The target is molybdopterin-guanine dinucleotide biosynthesis protein A from Aliiglaciecola: MTVETLPLVSTLGVILAGGRSSRMGVDKSTLQLSGASFLEQAIKRFSELGISNYVISSNRIDGALTDRLPQIGPLGALDALMHRADRLVGVDSIVVVPIDMPLFPADGIKQLCEYGNEKQTSCYYQNHPMPFFIWLDACFAQILTKQIDAGILSVRALLEKLSAKELKYVNDQQRQNSFFNVNTPEQMQQIQSWLQN

The starting binder is a nanobody: QVQLVESGGGLVQPGGSLRLSCAASGFISSIRSTGWYRQAPGKQRELVARFVLAPLIYYADSVKGRFTISGDNAKNTVYLQMNSLKPEDTAVYYCNAEIVSRGGGRQRLSYWGQGTQVTVSS

Predicted starting complex, target first:
Amino acid sequence: MTVETLPLVSTLGVILAGGRSSRMGVDKSTLQLSGASFLEQAIKRFSELGISNYVISSNRIDGALTDRLPQIGPLGALDALMHRADRLVGVDSIVVVPIDMPLFPADGIKQLCEYGNEKQTSCYYQNHPMPFFIWLDACFAQILTKQIDAGILSVRALLEKLSAKELKYVNDQQRQNSFFNVNTPEQMQQIQSWLQN
Amino acid sequence: QVQLVESGGGLVQPGGSLRLSCAASGFISSIRSTGWYRQAPGKQRELVARFVLAPLIYYADSVKGRFTISGDNAKNTVYLQMNSLKPEDTAVYYCNAEIVSRGGGRQRLSYWGQGTQVTVSS
């Protein structure tokens, strides 16, 4: 009988890179900002945090985690992951980030992971269901399955059912636009304008 | 605070079957996952089958379709049913249980049994 102390709890990153922006008519993962694609920037934020274990969720990118079920939105990534036991061995939690928030800082992802792993609970920032953190347990698996079976596809509904904890996001001048989504050409121009200053 | 005792190993001919058992005792309510590993002579310990997150189960490619992990909560016991055994399945088989420590939620603890020998030979 032996006991080993393993490293700190393990968090798997999930990058939501799927979906075509109907309002922009392009694959969001390829949009460029400051010389890097939205996808490349999402990967870079994980690298800055030392999160080397991650999956890219997309039905169009070769090698990415693909949905098993059609048209179930972001919950499709979670459903697909819950059918990849090989990716979940040794994983205690996941952090889910969308690529359409290119200004969301790595420190914001870090705060979710630190709180969620410490308290062993799912969490997200108040009023912002993306990005979010899930503590993996049987309760999560059961709730996800029931919600998909019932056709309830919103991330907010999932977080509410999980009784996920709301964290306060402290904005300062450097983090003022962290949650800004890019879904239209005007929004893309808005971000480019902010970065010139 | 968790004790694991394996049993059910032995000598069997190729194509035969064995059922391994792992009885857990102690502070078992904190166990997040359990599984079976094996270590052949001169090789590193490898994961064979594991309850990852109920009901999600992992099997190594080399054993899929031949091995089945199962559990009996009433007996606090995890089983590995091994069918169609091959000489390359010869190894010491270890039961493993993992918990995440309560104080702070940042450490994993891994508990191992002493192992049970499985030998597949003609």
């Amino acid at each position: 009988m032996t006991v080993e102390t393993l490293p700190l709890v393990s968090t798997l990153g999930v990058i939501l890179a799927g979906g075509r922006s109907s309002r922009m008519g392009v694959d969001k993962s390829t949009l460029q900002l400051s010389g890097a694609s939205f996808l490349e920037q999402a990967i870079k934020r994980f690298s800055e945090l030392g999160i080397s274990n991650y999956v890219i969720s997309s039905n169009r990118i070769d090698g990415a985690l693909t949905d098993r079920l059609p048209q179930i939105g972001p919950l499709g990534a979670l459903d697909a992951l819950m059918h990849r036991a090989d990716r979940l061995v040794g994983v205690d939690s996941i952090v889910v980030v969308p690529i359409d928030m290119p200004l969301f800082p790595a420190d914001g992802i870090k705060q979710l992971c630190e709180y969620g792993n410490e308290k062993q609970t799912s969490c997200y920032y108040q009023n912002h269901p993306m990005p979010f953190f899930i503590w993996l347990d049987a309760c999560f698996a059961q709730i996800l399955t029931k919600q998909i079976d019932a056709g309830i596809l919103s991330v907010r509904a999932l977080l509410e059912k999980l009784s996920a904890k709301e964290l306060k996001y402290v904005n300062d001048q450097q983090r003022q636009n962290s949650f800004f989504n890019v879904n239209t050409p005007e929004q893309m121009q808005q971000i480019q304008s902010w970065l010139q200053n | 605070q968790v004790q694991l005792v394996e049993s059910g190993g032995g000598l069997v001919q190729p194509g035969g079957s064995l059922r391994l058992s792992c009885a857990a005792s102690g502070f078992i309510s904190s166990i997040r996952s359990t599984g079976w590993y094996r270590q052949a002579p001169g090789k590193q310990r490898e994961l064979v089958a594991r309850f990852v997150l109920a009901p999600l189960i992992y099997y190594a490619d080399s054993v899929k379709g031949r091995f089945t992990i199962s559990g009996d909560n009433a007996k606090n016991t995890v089983y590995l049913q091994m069918n169609s055994l091959k000489p390359e399945d010869t190894a010491v088989y270890y039961c493993n249980a993992e918990i995440v420590s309560r104080g702070g939620g940042r450490q994993r603890l891994s508990y191992w049994g002493q192992g049970t020998q499985v030998t597949v030979s003609s």

Numbering runs sequentially along each chain. The nanobody's CDR2 rests on a largely hydrophobic patch around target Met82, Ala85, Leu88 and Val89. CDR3 follows the target's N-terminal stretch, and Arg32 in CDR1 reaches target Asp92 and Trp135. All structures and binding outcomes here are computed, and none has been tested experimentally.

## Candidate 1

Should we expect Leu53Pro and Gln107Arg to change binding to the starting design's target? Yes, predicted binding improves, making this the running best.

In CDR2, Pro53 keeps leucine's contact with target Leu136 but gives up Met82 and Asp137. Binder Ala54 picks up Met82, and Pro55 reaches target Ala138. Arg107, like glutamine, only grazes target Thr5. Proline may shape the loop favorably, though neither mutation is tested alone.

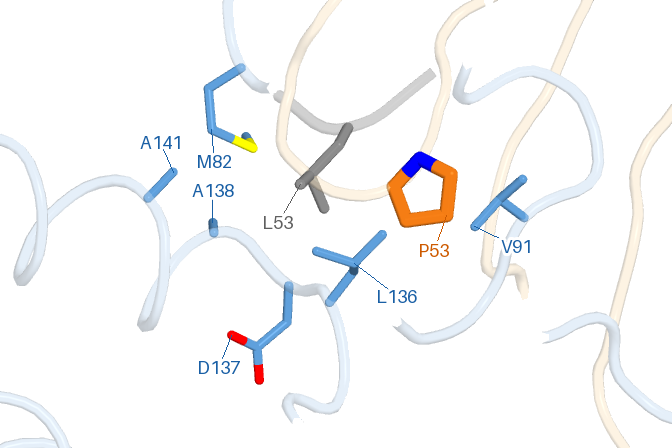
Leu53Pro near target Met82, Leu136 and Asp137, with the old side chain gray, the new one orange and target residues blue. In every panel, a dashed line is a polar contact in that particular model; the discussion ignores those that don't recur across predictions.

## Candidate 2

True or false: Val52Leu with Arg106Pro strengthens binding. True in the model, and both carry forward.

The longer Leu52 adds target Ala85 to valine's contacts with Leu88 and Val89, plausibly filling the hydrophobic patch better. In CDR3, Pro106 gives up arginine's salt bridge to target Glu118 but keeps its packing and makes a backbone hydrogen bond with Val9. Binder Arg107 now bonds to the backbone of target Leu6.

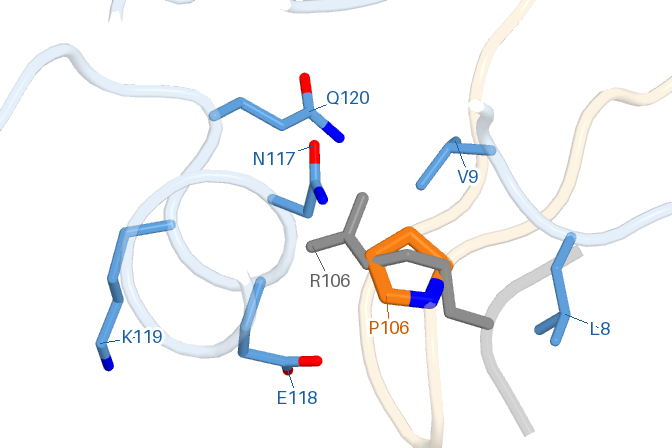
Arg106Pro beside target Val9, Asn117 and Glu118.

## Candidate 3

If Pro106Val and Arg108Tyr are made, does binding suffer? Yes, it is predicted to weaken.

Val106 packs much as proline does but loses the backbone bond to target Val9. Tyr108 hydrogen-bonds to target Asp92, yet lacks arginine's salt bridge there and its backbone bond to Pro7. Either loss could loosen CDR3.

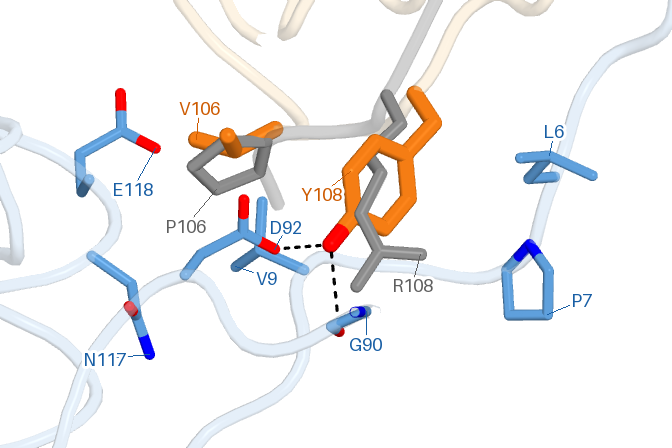
Arg108Tyr and Pro106Val with target Pro7, Val9 and Asp92.

## Candidate 4

After Val100Pro and Arg108Thr, does binding go down? Yes, in the prediction it does.

Val100 lies against target Val9 and Trp135, whereas proline finds no lasting contact. Short, neutral Thr108 cannot replace the salt bridge to target Asp92, and binder Pro106 also leaves Val9. CDR3 appears to lose both hydrophobic and charged anchors.

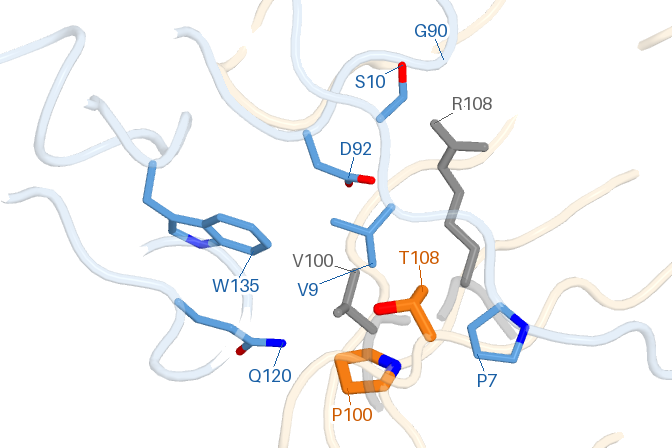
Arg108Thr and Val100Pro near target Val9, Asp92 and Trp135.

## Candidate 5

Do Ala54Tyr, Pro55Arg and Pro106Asn leave binding intact, or change it? They change it for the worse, by the model's estimate.

Tyr54 makes broader contact than alanine, including target Met82 and Leu88, and Arg55 trades target Ala141 for Gln142. Asn106 adds hydrogen bonds to the backbone of target Asn117 and Glu118 but stops packing against Val9. Lost nonpolar packing might outweigh the new bonds, but the contacts do not settle the cause.

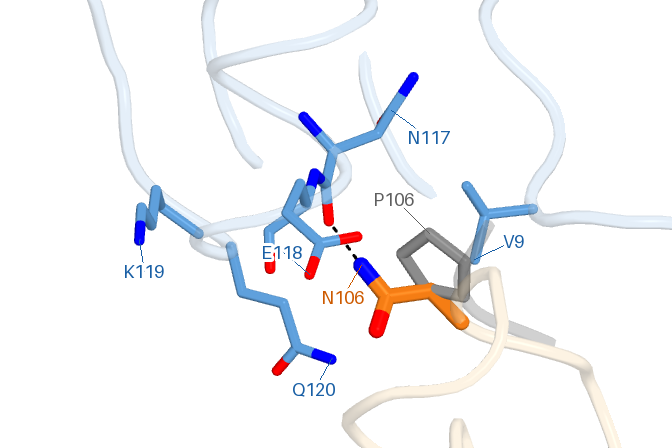
Pro106Asn beside target Val9, Asn117 and Glu118.

## Candidate 6

True or false: Pro53Asn with Arg107Tyr strengthens binding. False; computed binding is weaker.

Asn53 gains a hydrogen bond to the backbone of target Val91. Arg107 lies along target Leu6, Pro7 and Leu8 and bonds to the Leu6 backbone, while tyrosine keeps only Leu8. A rigid ring may follow this stretch less well.

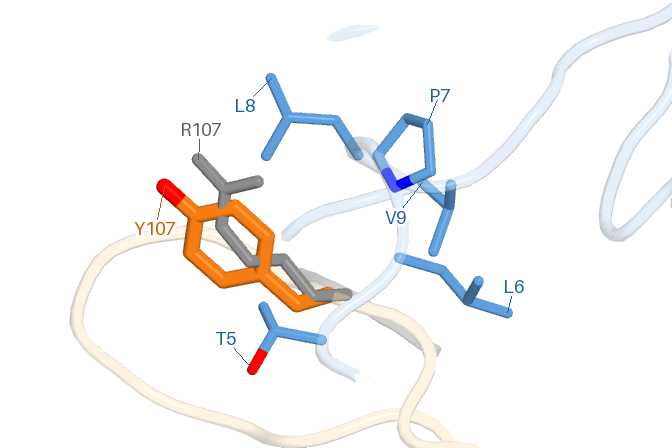
Arg107Tyr along target Leu6, Pro7 and Leu8.

## Candidate 7

Would binding suffer with Arg32Lys and Arg107Gln? Yes, the model expects it to.

Lys32 keeps the charge but loses arginine's packing on target Trp135 and its bond to the Leu136 backbone, suggesting that the flat guanidinium group matters. Gln107 merely brushes target Leu8, and binder Val100 loses its packing too.

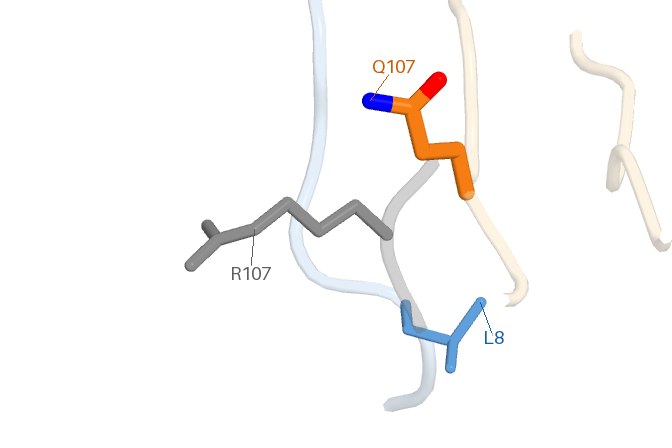
Arg107Gln near target Leu8, with the old binder laid onto the new pose.

## Candidate 8

Does binding fall after Pro53Asn and Ser101Gln? Yes, a fall is predicted.

Asn53 again bonds to target Val91, but Gln101 loses the hydrogen bond from serine's backbone to target Gln120, and binder Arg107 releases Leu6. Both Asn53 candidates fare worse, which hints at a preference for proline without isolating it.

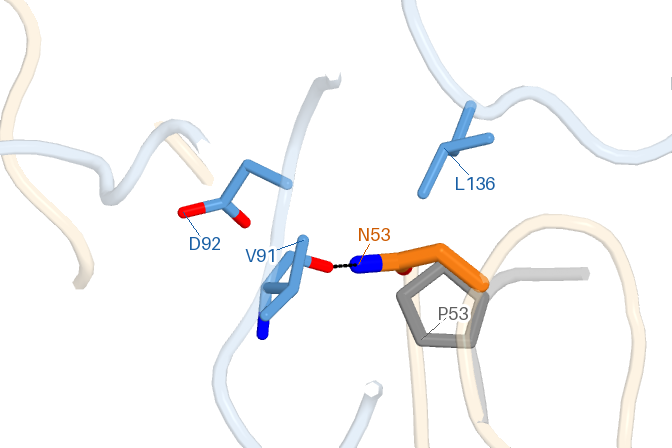
Pro53Asn near target Val91, Asp92 and Leu136.

## Candidate 9

What should we expect from Ser33Asp, Pro55Gly and Gly104Pro? Predicted binding improves, and all three join the running best.

Gly55 gives up proline's packing on target Ala138 and Ala141, while binder Pro53 and Ala54 form backbone hydrogen bonds with those residues, respectively. Glycine's flexibility may let CDR2 settle there. Pro104 rests against target Glu118, which glycine only skims. Position 33 in CDR1 makes no stable contact before or after. The credit cannot be divided.

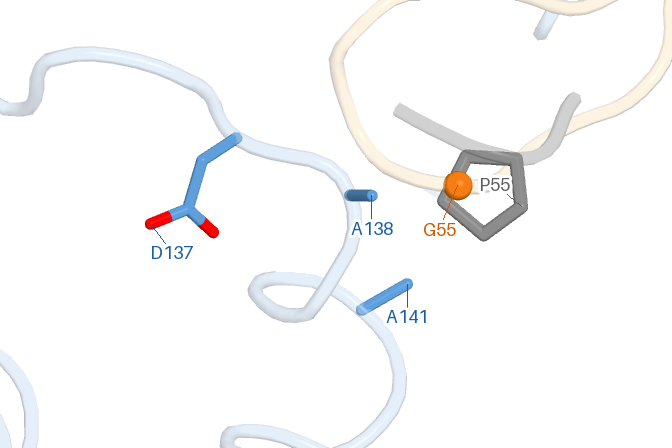
Pro55Gly beside target Asp137, Ala138 and Ala141.

## Candidate 10

True or false: Ala54Gly with Gly55Glu strengthens binding. False; predicted binding is far weaker.

The model cannot place this binder reliably, so its contacts are unknown. Glycine removes the methyl group of Ala54, a residue that packs against target Leu136, and glutamate brings bulk and negative charge near target Asp137. Either might unseat CDR2.

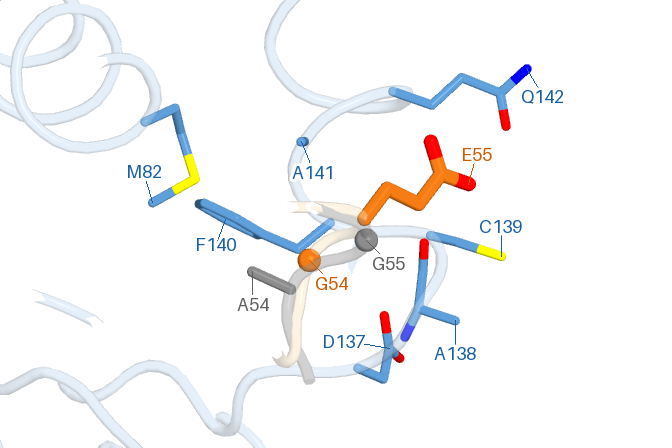
Ala54Gly and Gly55Glu near target Asp137, Ala138 and Ala141, with the variant laid onto the earlier design's pose.

## Candidate 11

If Leu52Val, Pro106Arg and Arg107Gln are made, does binding suffer? Yes, according to the model.

These reversions shift the pose. Val52 keeps only target Val89, Arg106 loses proline's hold on Val9, Asn117 and Glu118, and Gln107 moves to Thr5. The result supports the earlier choices as a group.

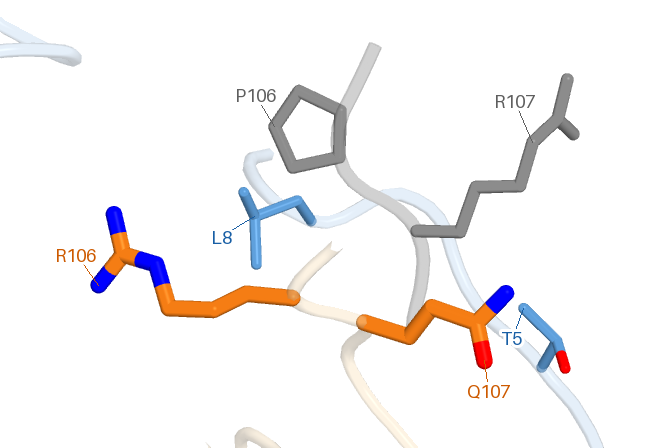
Arg107Gln and Pro106Arg near target Thr5 and Leu8, with the old binder laid onto the new pose.

## Candidate 12

After Asp33Thr and Arg102Pro, does binding go down? No, it is predicted to stay about level, and the running best stands.

Position 33 still has no lasting contact, and Pro102, like arginine, only grazes target Gln120. Both seem peripheral, and small gains and losses elsewhere may cancel.

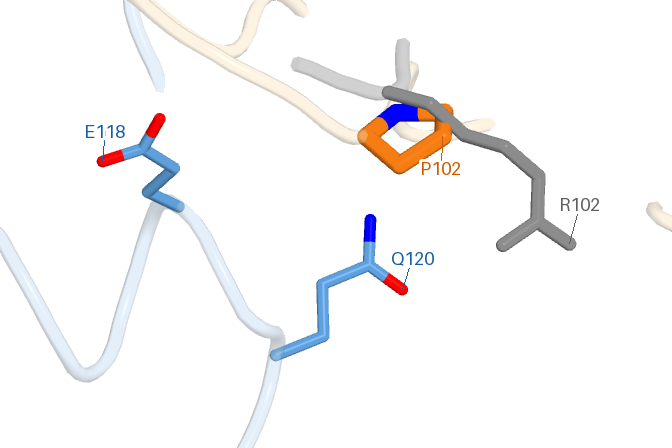
Arg102Pro near target Glu118 and Gln120.

## Candidate 13

Should Ser101Thr, Gly105Pro and Pro106Tyr leave binding intact? No, the modeled change is for the worse.

Thr101 loses the bond to target Gln120, and Pro105 loses glycine's faint contact with Leu8. Tyr106 bonds to the backbone of target Glu118 but abandons Val9 and Asn117. These bulkier residues may distort CDR3.

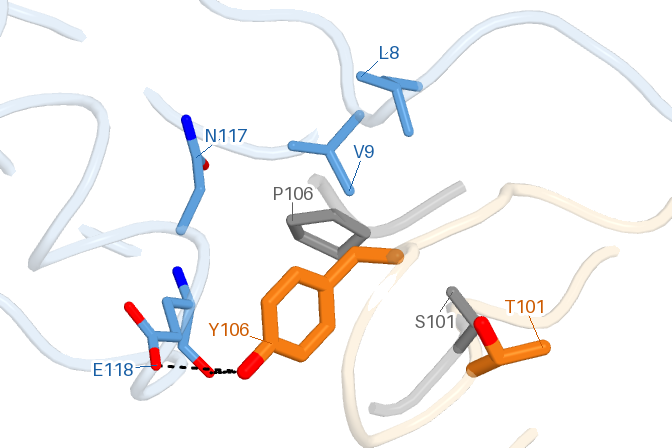
Pro106Tyr and Ser101Thr with target Val9, Asn117 and Glu118.

## Candidate 14

True or false: Pro53Leu with Pro104Gly strengthens binding. False; it is expected to weaken.

Leu53 packs against target Asp92 and Leu136 but loses the backbone bond to Ala138, while Gly104 gives up packing on Glu118. Removing the prolines may leave both loops less firmly shaped.

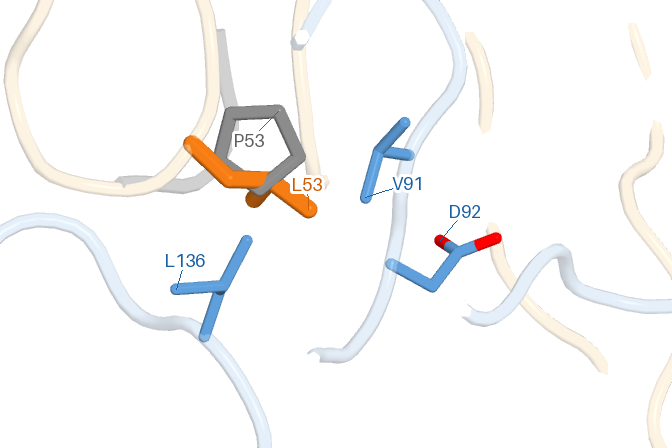
Pro53Leu near target Val91, Asp92 and Leu136.

## Candidate 15

Would binding suffer with Arg32His and Leu56Met? Yes, predicted binding drops.

Met56 extends leucine's contact with target Met82 to Ala85 and Leu88. His32 still touches target Trp135 and hydrogen-bonds to Asp92, but loses the salt bridge and the bonds to the Asp92 and Leu136 backbones. The shorter, mostly neutral histidine is the likelier cause.

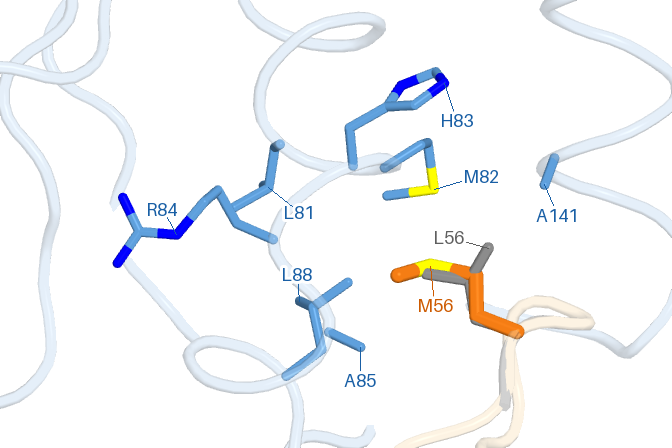
Leu56Met beside target Met82, Ala85 and Leu88.

## What the predictions favor

Candidate 9 is the overall best, with a confidently modeled interface and far better predicted binding than the start. It carries Ser33Asp, Val52Leu, Leu53Pro, Pro55Gly, Gly104Pro, Arg106Pro and Gln107Arg.

Its sequence is: QVQLVESGGGLVQPGGSLRLSCAASGFISSIRDTGWYRQAPGKQRELVARFLPAGLIYYADSVKGRFTISGDNAKNTVYLQMNSLKPEDTAVYYCNAEIVSRGPGPRRLSYWGQGTQVTVSS

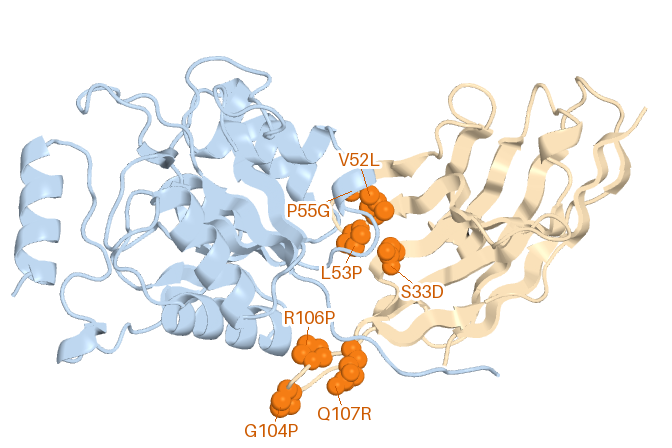
The final complex, with the target pale blue, the binder pale orange and side chains that differ from the start shown as orange spheres.

Because mutations come in groups, single-position preferences are inferences. The predictions favor hydrophobic side chains at binder positions 47, 52, 56 and 58, covering the target patch from Met82 to Val89. They also favor a compact Pro53, Ala54 and Gly55 turn that offers backbone bonds to target Ala138 and Ala141.

Arginine suits binder positions 32 and 108, pairing with target Asp92, and position 107, lying along target Leu6 to Leu8. Binder Val100 and Pro106 cover target Val9, while Ser101 and Pro104 meet target Gln120 and Glu118. Positions 33 and 102 appear more tolerant.

The predictions argue against replacing those arginines, giving up packing on target Val9 for extra polar contacts and, most strongly, combining glycine at binder position 54 with glutamate at 55.